# Side-chain substitutions in a minibinder against a phosphoribosyltransferase domain

The target is a phosphoribosyltransferase domain-containing protein from Methanocalculus.

Target sequence: MWMMLKDLVERIKRDASVDEDGLIQMQGFIHHLADTNLLQNCGCALAEIFRHYQPTKILTAEVSGILAALPAGIELDIPVLIARKELPKTMQGLEIHEKARSRTKGTETSLFILTEHIREHDRILIIDDVLARGETASALIRLARRSGAAVVGVGVLVEKRYEAGRARIEPEIPVHALCTIISVEDGVIRFADDM

Starting minibinder: MTSFEIRKFINRFVRSSNDIDFLEAILKKVREAIRRLEASARRGGGSSPRDLQRFIDELHPIAADVRIAILKAERRRRRS

Predicted structure:
């Protein structure tokens, strides 16, 4: 079965590049110059995948996660809760946070939400642009669960399968990716559907 | 016929269609099929839950393809 979105895979094949460090560069159509038709298609695809789980709210992290989450929220007609990397001091005591850390790099990012924006009856769909090691997704799952809400799924535009973030989330929570990258070797991106 | 071949076959008919009413009818039927399979999985009467989830997972990409075909048809209509 082919779960990937053809429009996204074809765009990455055409316009993504790989830098000297092997990092995949998509800023020309996602991260800096956002192709709104492509992102609308992506959001609608994620919406169709998750519609029958009956989510009540999408949870994402700023900044790039918003690009995938907002079109999906529009299509599902549900709000998008955005975890912020910092909050004003006037909001102390009104928030909860979780940390997302890179074990390889040792860096750490805090993700904050206001507790009034999520309730125990909520059914949370987590959406992000990229699933790599799963640190961001795991932190968002913990935020939702600390609020008493159920997490019904994780949807992403691009999964870097070689970073194994999916394994930290499944089978407990379903994960769907619109594009799955198996490897990056010598500047060449290999996709799951090319196998 | 694999699910990949089924999805590719359906895309041949829907991807360039300008008949939005036809596409919406197809989408409605696919969404209904998903709901029926999900309801059957909750009741536990027939097929195994794993088999039912497999069928549901095969229908999601088809629903997405049809929805995107509608979007593309709407964009073409707005430009004409």

All structures and effects on binding described here are computed estimates, not measurements.

## I68V

Binder I68, on helix 3, rests against target L5 and N41. Shorten it to valine, and predicted binding holds steady versus the starting design, which remains the running best. V68 keeps N41 but loses L5, suggesting that the latter contact is dispensable.

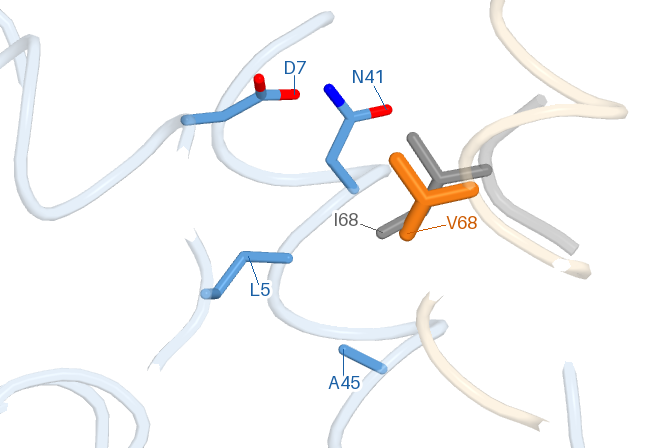
I68V beside target L5 and N41, with the old side chain gray, the new one orange and target residues blue. Throughout, dashed lines are the polar contacts of just the one model drawn; only those that persist from model to model count as bonds in the text.

## L71K

Binder L71, on helix 3, lies against target Q40 and C44. Following L71K, predicted binding is sharply reduced. The mutant cannot be placed reliably on the target, so its contacts are unknown. Lysine probably brings a charge into a partly buried spot that suits a nonpolar side chain.

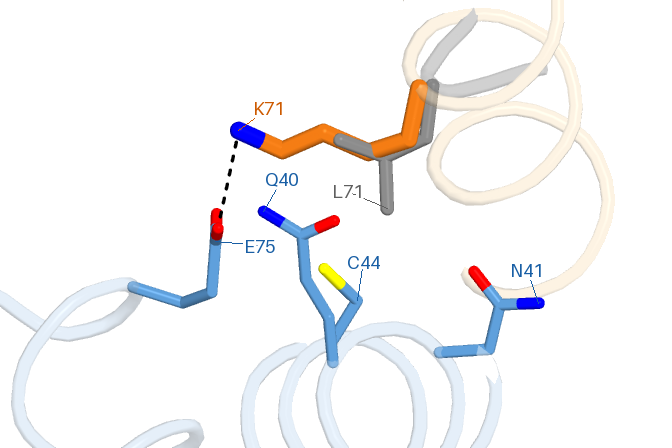
L71K with target Q40 and C44.

## L27N

Binder L27, on helix 2, only grazes target E48. Provided L27N is present, the binder's hold is expected to loosen. N27 makes no lasting target contact, and binder H60 and I68 lose target I49 and L5, respectively, although I68 gains C44. Leucine may support the binder's fold better than polar asparagine, a poor helix former.

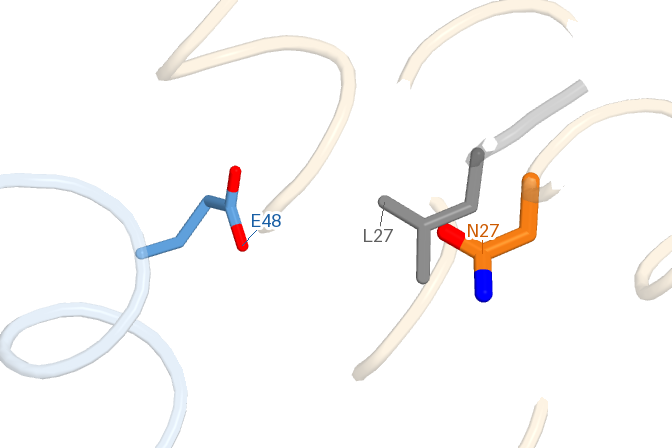
L27N near target E48.

## P61W

Binder P61, on helix 3, touches target M3. P61W leaves the design a much stronger predicted binder and becomes part of the running best.

W61 keeps target M3 and adds M4, I49 and L178. Binder E58 also meets M3, while binder R7 loses its hydrogen bond to the M4 backbone. The large indole ring probably fills a hydrophobic patch that proline leaves uncovered, and removing proline may also steady the helix.

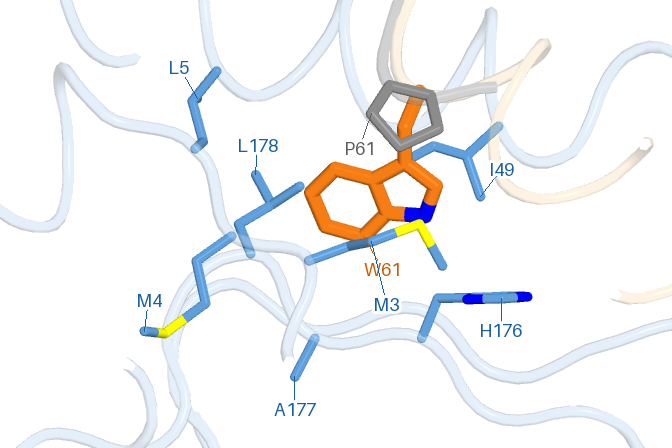
P61W among target M3, M4, I49 and L178.

## H60Y

Binder H60, on helix 3, sits against target I49 and H52 and hydrogen bonds to H52 and the E48 backbone. Carrying H60Y, the binder improves on the running best in predicted binding, so the substitution is kept.

Y60 gives up those hydrogen bonds but contacts target I49, H52 and Y53. Elsewhere, binder R7 regains its bond to target M4. A broader aromatic surface seems to be worth more here than histidine's polar contacts.

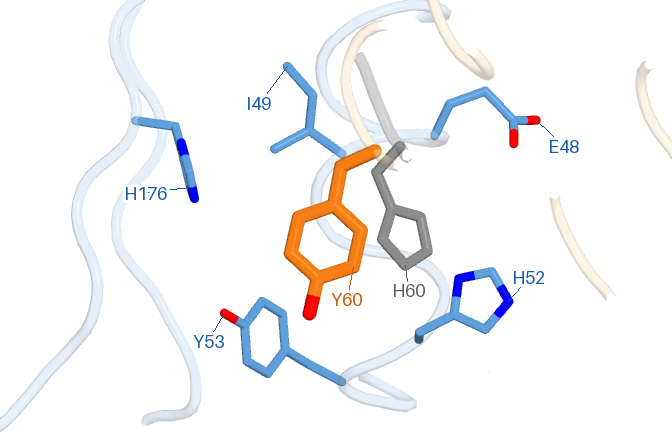
H60Y beside target I49, H52 and Y53.

## K72N

Binder K72, on helix 3, forms a salt bridge with target D7. With K72N in place, modelled binding is about the same as for the running best, which keeps lysine. N72 only brushes target D7 and N41. The bridge apparently adds little, as is common when water competes for the charges.

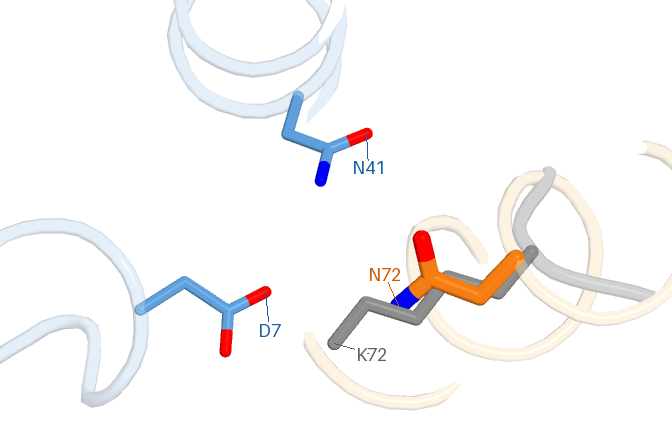
K72N near target D7 and N41.

## I68V alongside W61 and Y60

In the running best, binder I68 still touches target L5 and N41. Substitute valine again, and computed binding holds steady, so isoleucine stays. As before, V68 retains only N41, which suggests that the extra methyl group matters little in either background.

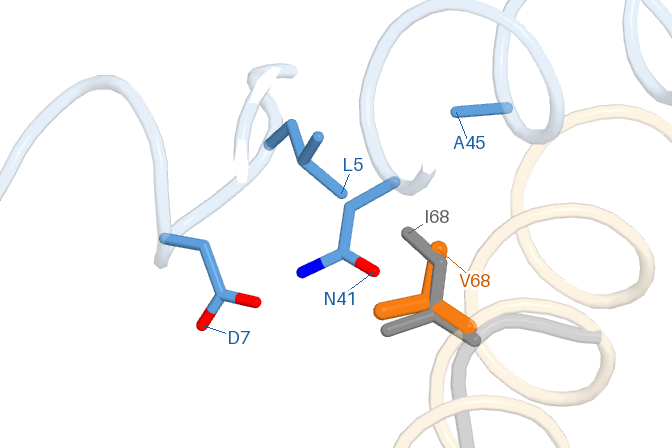
I68V with target L5, N41 and A45.

## E38D

Binder E38, on helix 2, now makes only glancing contact with target H52. Following E38D, predicted binding is essentially unaltered, and the mutant is set aside. The shorter aspartate skims H52 too, so side-chain length seems unimportant here.

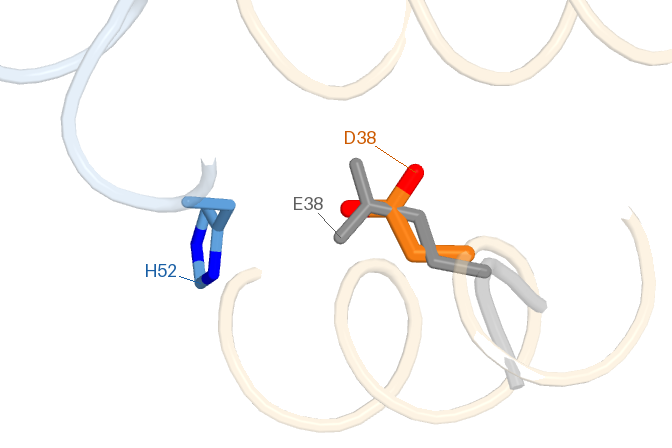
E38D near target H52.

## E38H

The same binder glutamate, at the fringe of target H52, next becomes histidine. Provided E38H is present, the binder's grip is expected to hold, and the running best is unchanged. H38 also scarcely reaches H52, and the negative charge appears unnecessary.

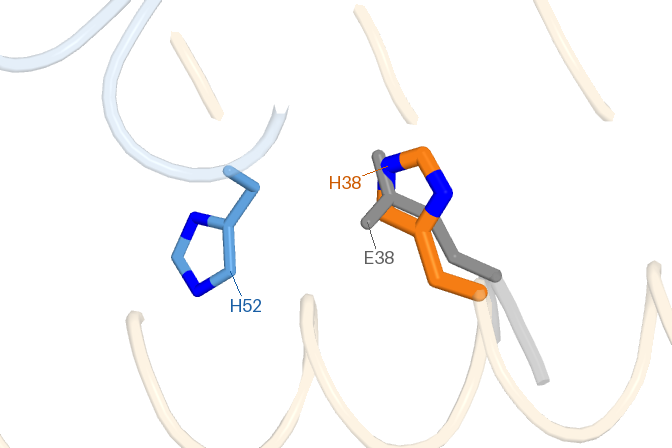
E38H near target H52.

## L27E

Binder L27, in marginal contact with target E48, now becomes glutamate. L27E leaves the design a weaker predicted binder and is dropped.

E27 finds no stable partner on the target, and its helix 2 neighbours R31 and I34 lose their packing against target R51 and H52. Repulsion from E48 could contribute, but neutral asparagine also does harm, so lost hydrophobic support within the binder better explains both mutants.

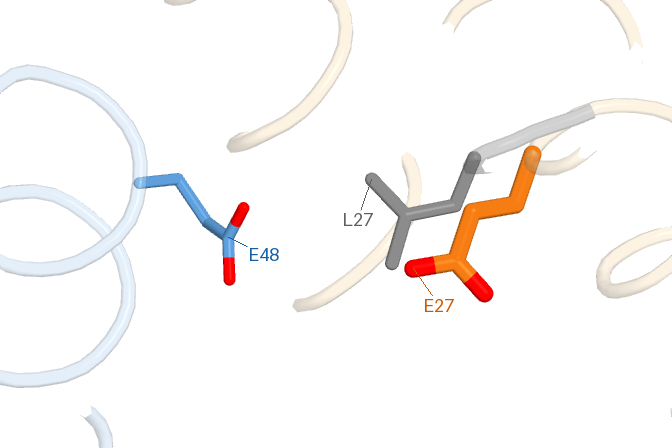
L27E near target E48.

## L71F

Binder L71, against target Q40 and C44, is enlarged to phenylalanine. Carrying L71F, the binder is impaired in predicted binding relative to the running best, so leucine stays.

F71 touches the same residues, but binder R75 loses its hydrogen bond to the backbone of target N37. The rigid ring may crowd this end of the helix. Together with L71K, this suggests that both shape and hydrophobicity matter.

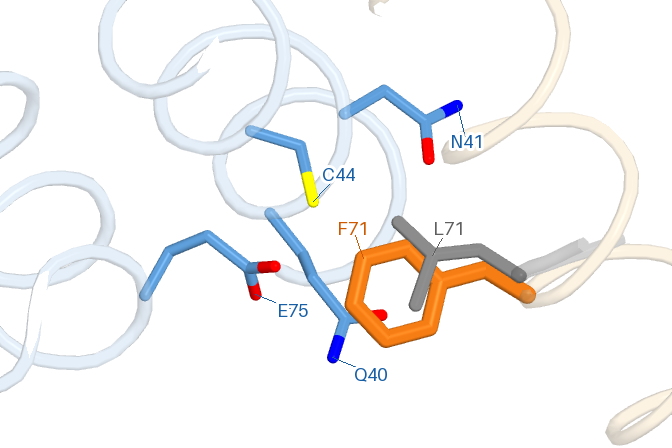
L71F beside target Q40 and C44.

## F4N

Binder F4, on helix 1, leans on target M1. With F4N in place, computed binding is about the same as for the running best, which retains phenylalanine. N4 still touches M1, so this contact does not seem to require a ring.

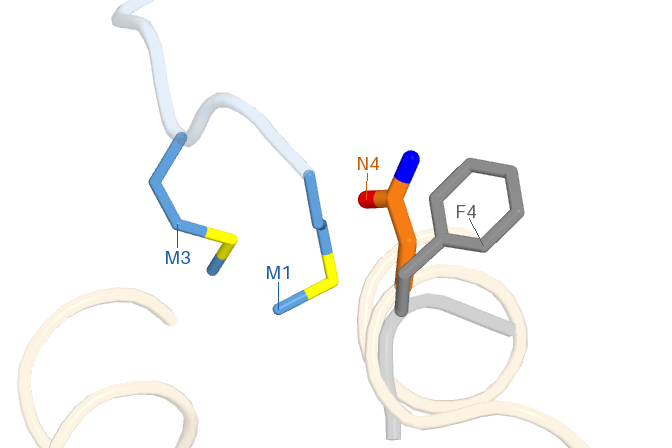
F4N with target M1 and M3.

## A63V

Binder A63, on helix 3, sits against target E48. Enlarge it to valine, and predicted binding improves over the running best, so A63V is carried forward.

V63 still contacts E48 and may cover more of its aliphatic stem. Elsewhere, binder F4 gains target W2 and M3, and binder R7 gains M3, while binder R31, I34 and Y60 each lose some packing. The benefit could therefore come from a small shift in how the binder sits, though the contacts do not settle this.

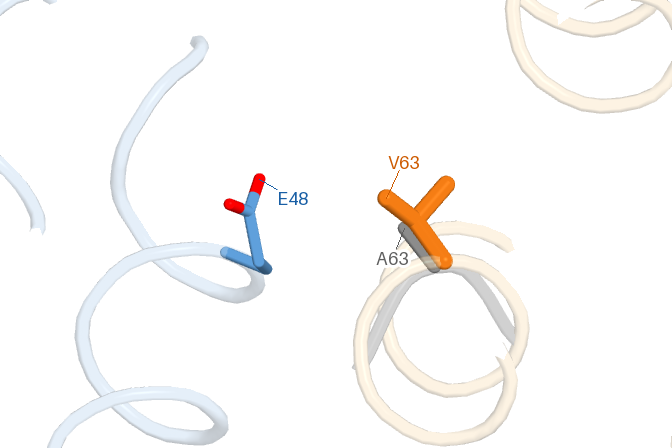
A63V beside target E48.

## S16P

Binder S16 lies in a loop and has no persistent target contact. Following S16P, modelled binding is reduced, and serine is retained. P16 does not engage the target either, but binder F4 loses target M1, W2 and M3. Proline's restricted backbone may reshape the loop and displace helix 1.

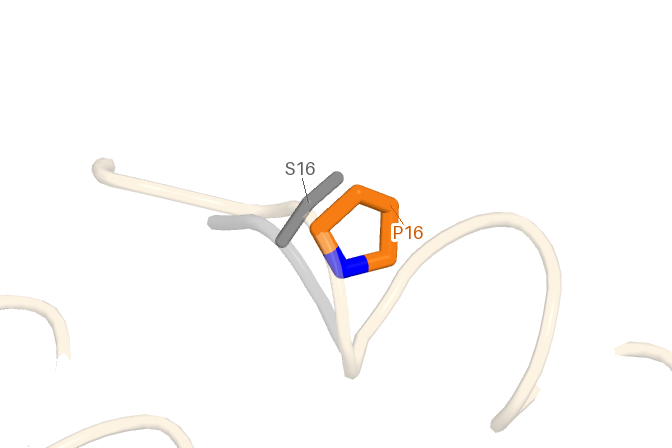
S16P in the binder loop, with no target residue close enough to draw.

## R7Q

Binder R7, on helix 1, lies along target M3 and hydrogen bonds to the M4 backbone. Provided R7Q is present, the binder's hold is predicted to loosen, so arginine stays. Q7 merely grazes target M1, and binder F4 again loses target M1, W2 and M3. Arginine's longer reach probably helps tether the target's N-terminal segment.

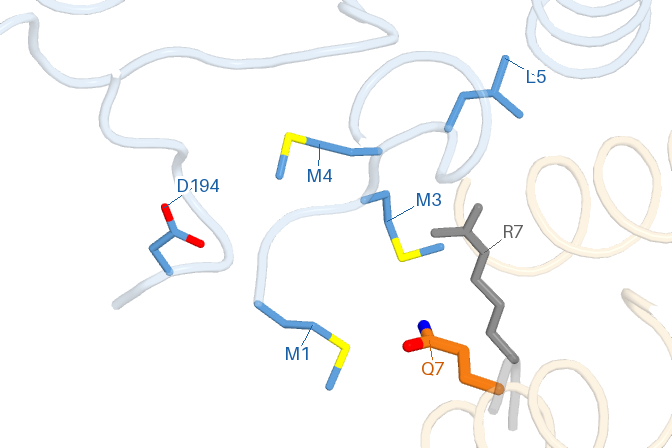
R7Q with target M1, M3 and M4.

## What this target wants from a binder

The best design combines P61W, H60Y and A63V and is predicted to bind far better than the starting design.

Final minibinder: MTSFEIRKFINRFVRSSNDIDFLEAILKKVREAIRRLEASARRGGGSSPRDLQRFIDELYWIVADVRIAILKAERRRRRS

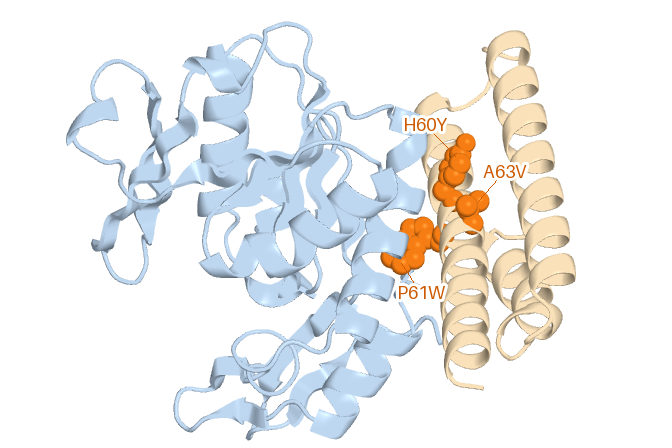
The final complex, with the target pale blue, the binder pale orange and the substituted side chains Y60, W61 and V63 as orange spheres.

The predictions favor an interface carried by binder helix 3. The largest gain comes from tryptophan at 61, which in the final model spans target M3, M4, I49 and L178 and hydrogen bonds to H176. They also favor tyrosine at 60 against target H52, valine at 63 against target E48, and leucine at 71 against target Q40 and C44. On helix 1, arginine at 7 supplies a hydrogen bond to the target backbone.

Polar contacts surround this core, although their value is untested. Binder R31 and R67 form salt bridges with target E48, R67 also pairs with target E75, and binder R75 hydrogen bonds to target N37, Q40 and N41.

Binder positions 4, 38, 68 and 72 tolerate the substitutions tried, though F4N is tested only before A63V broadens the contacts of F4. The predictions argue against lysine or phenylalanine at 71 and glutamine at 7. They also disfavor polar residues at 27 and proline at 16, positions that hardly meet the target but probably keep the binding helices in place.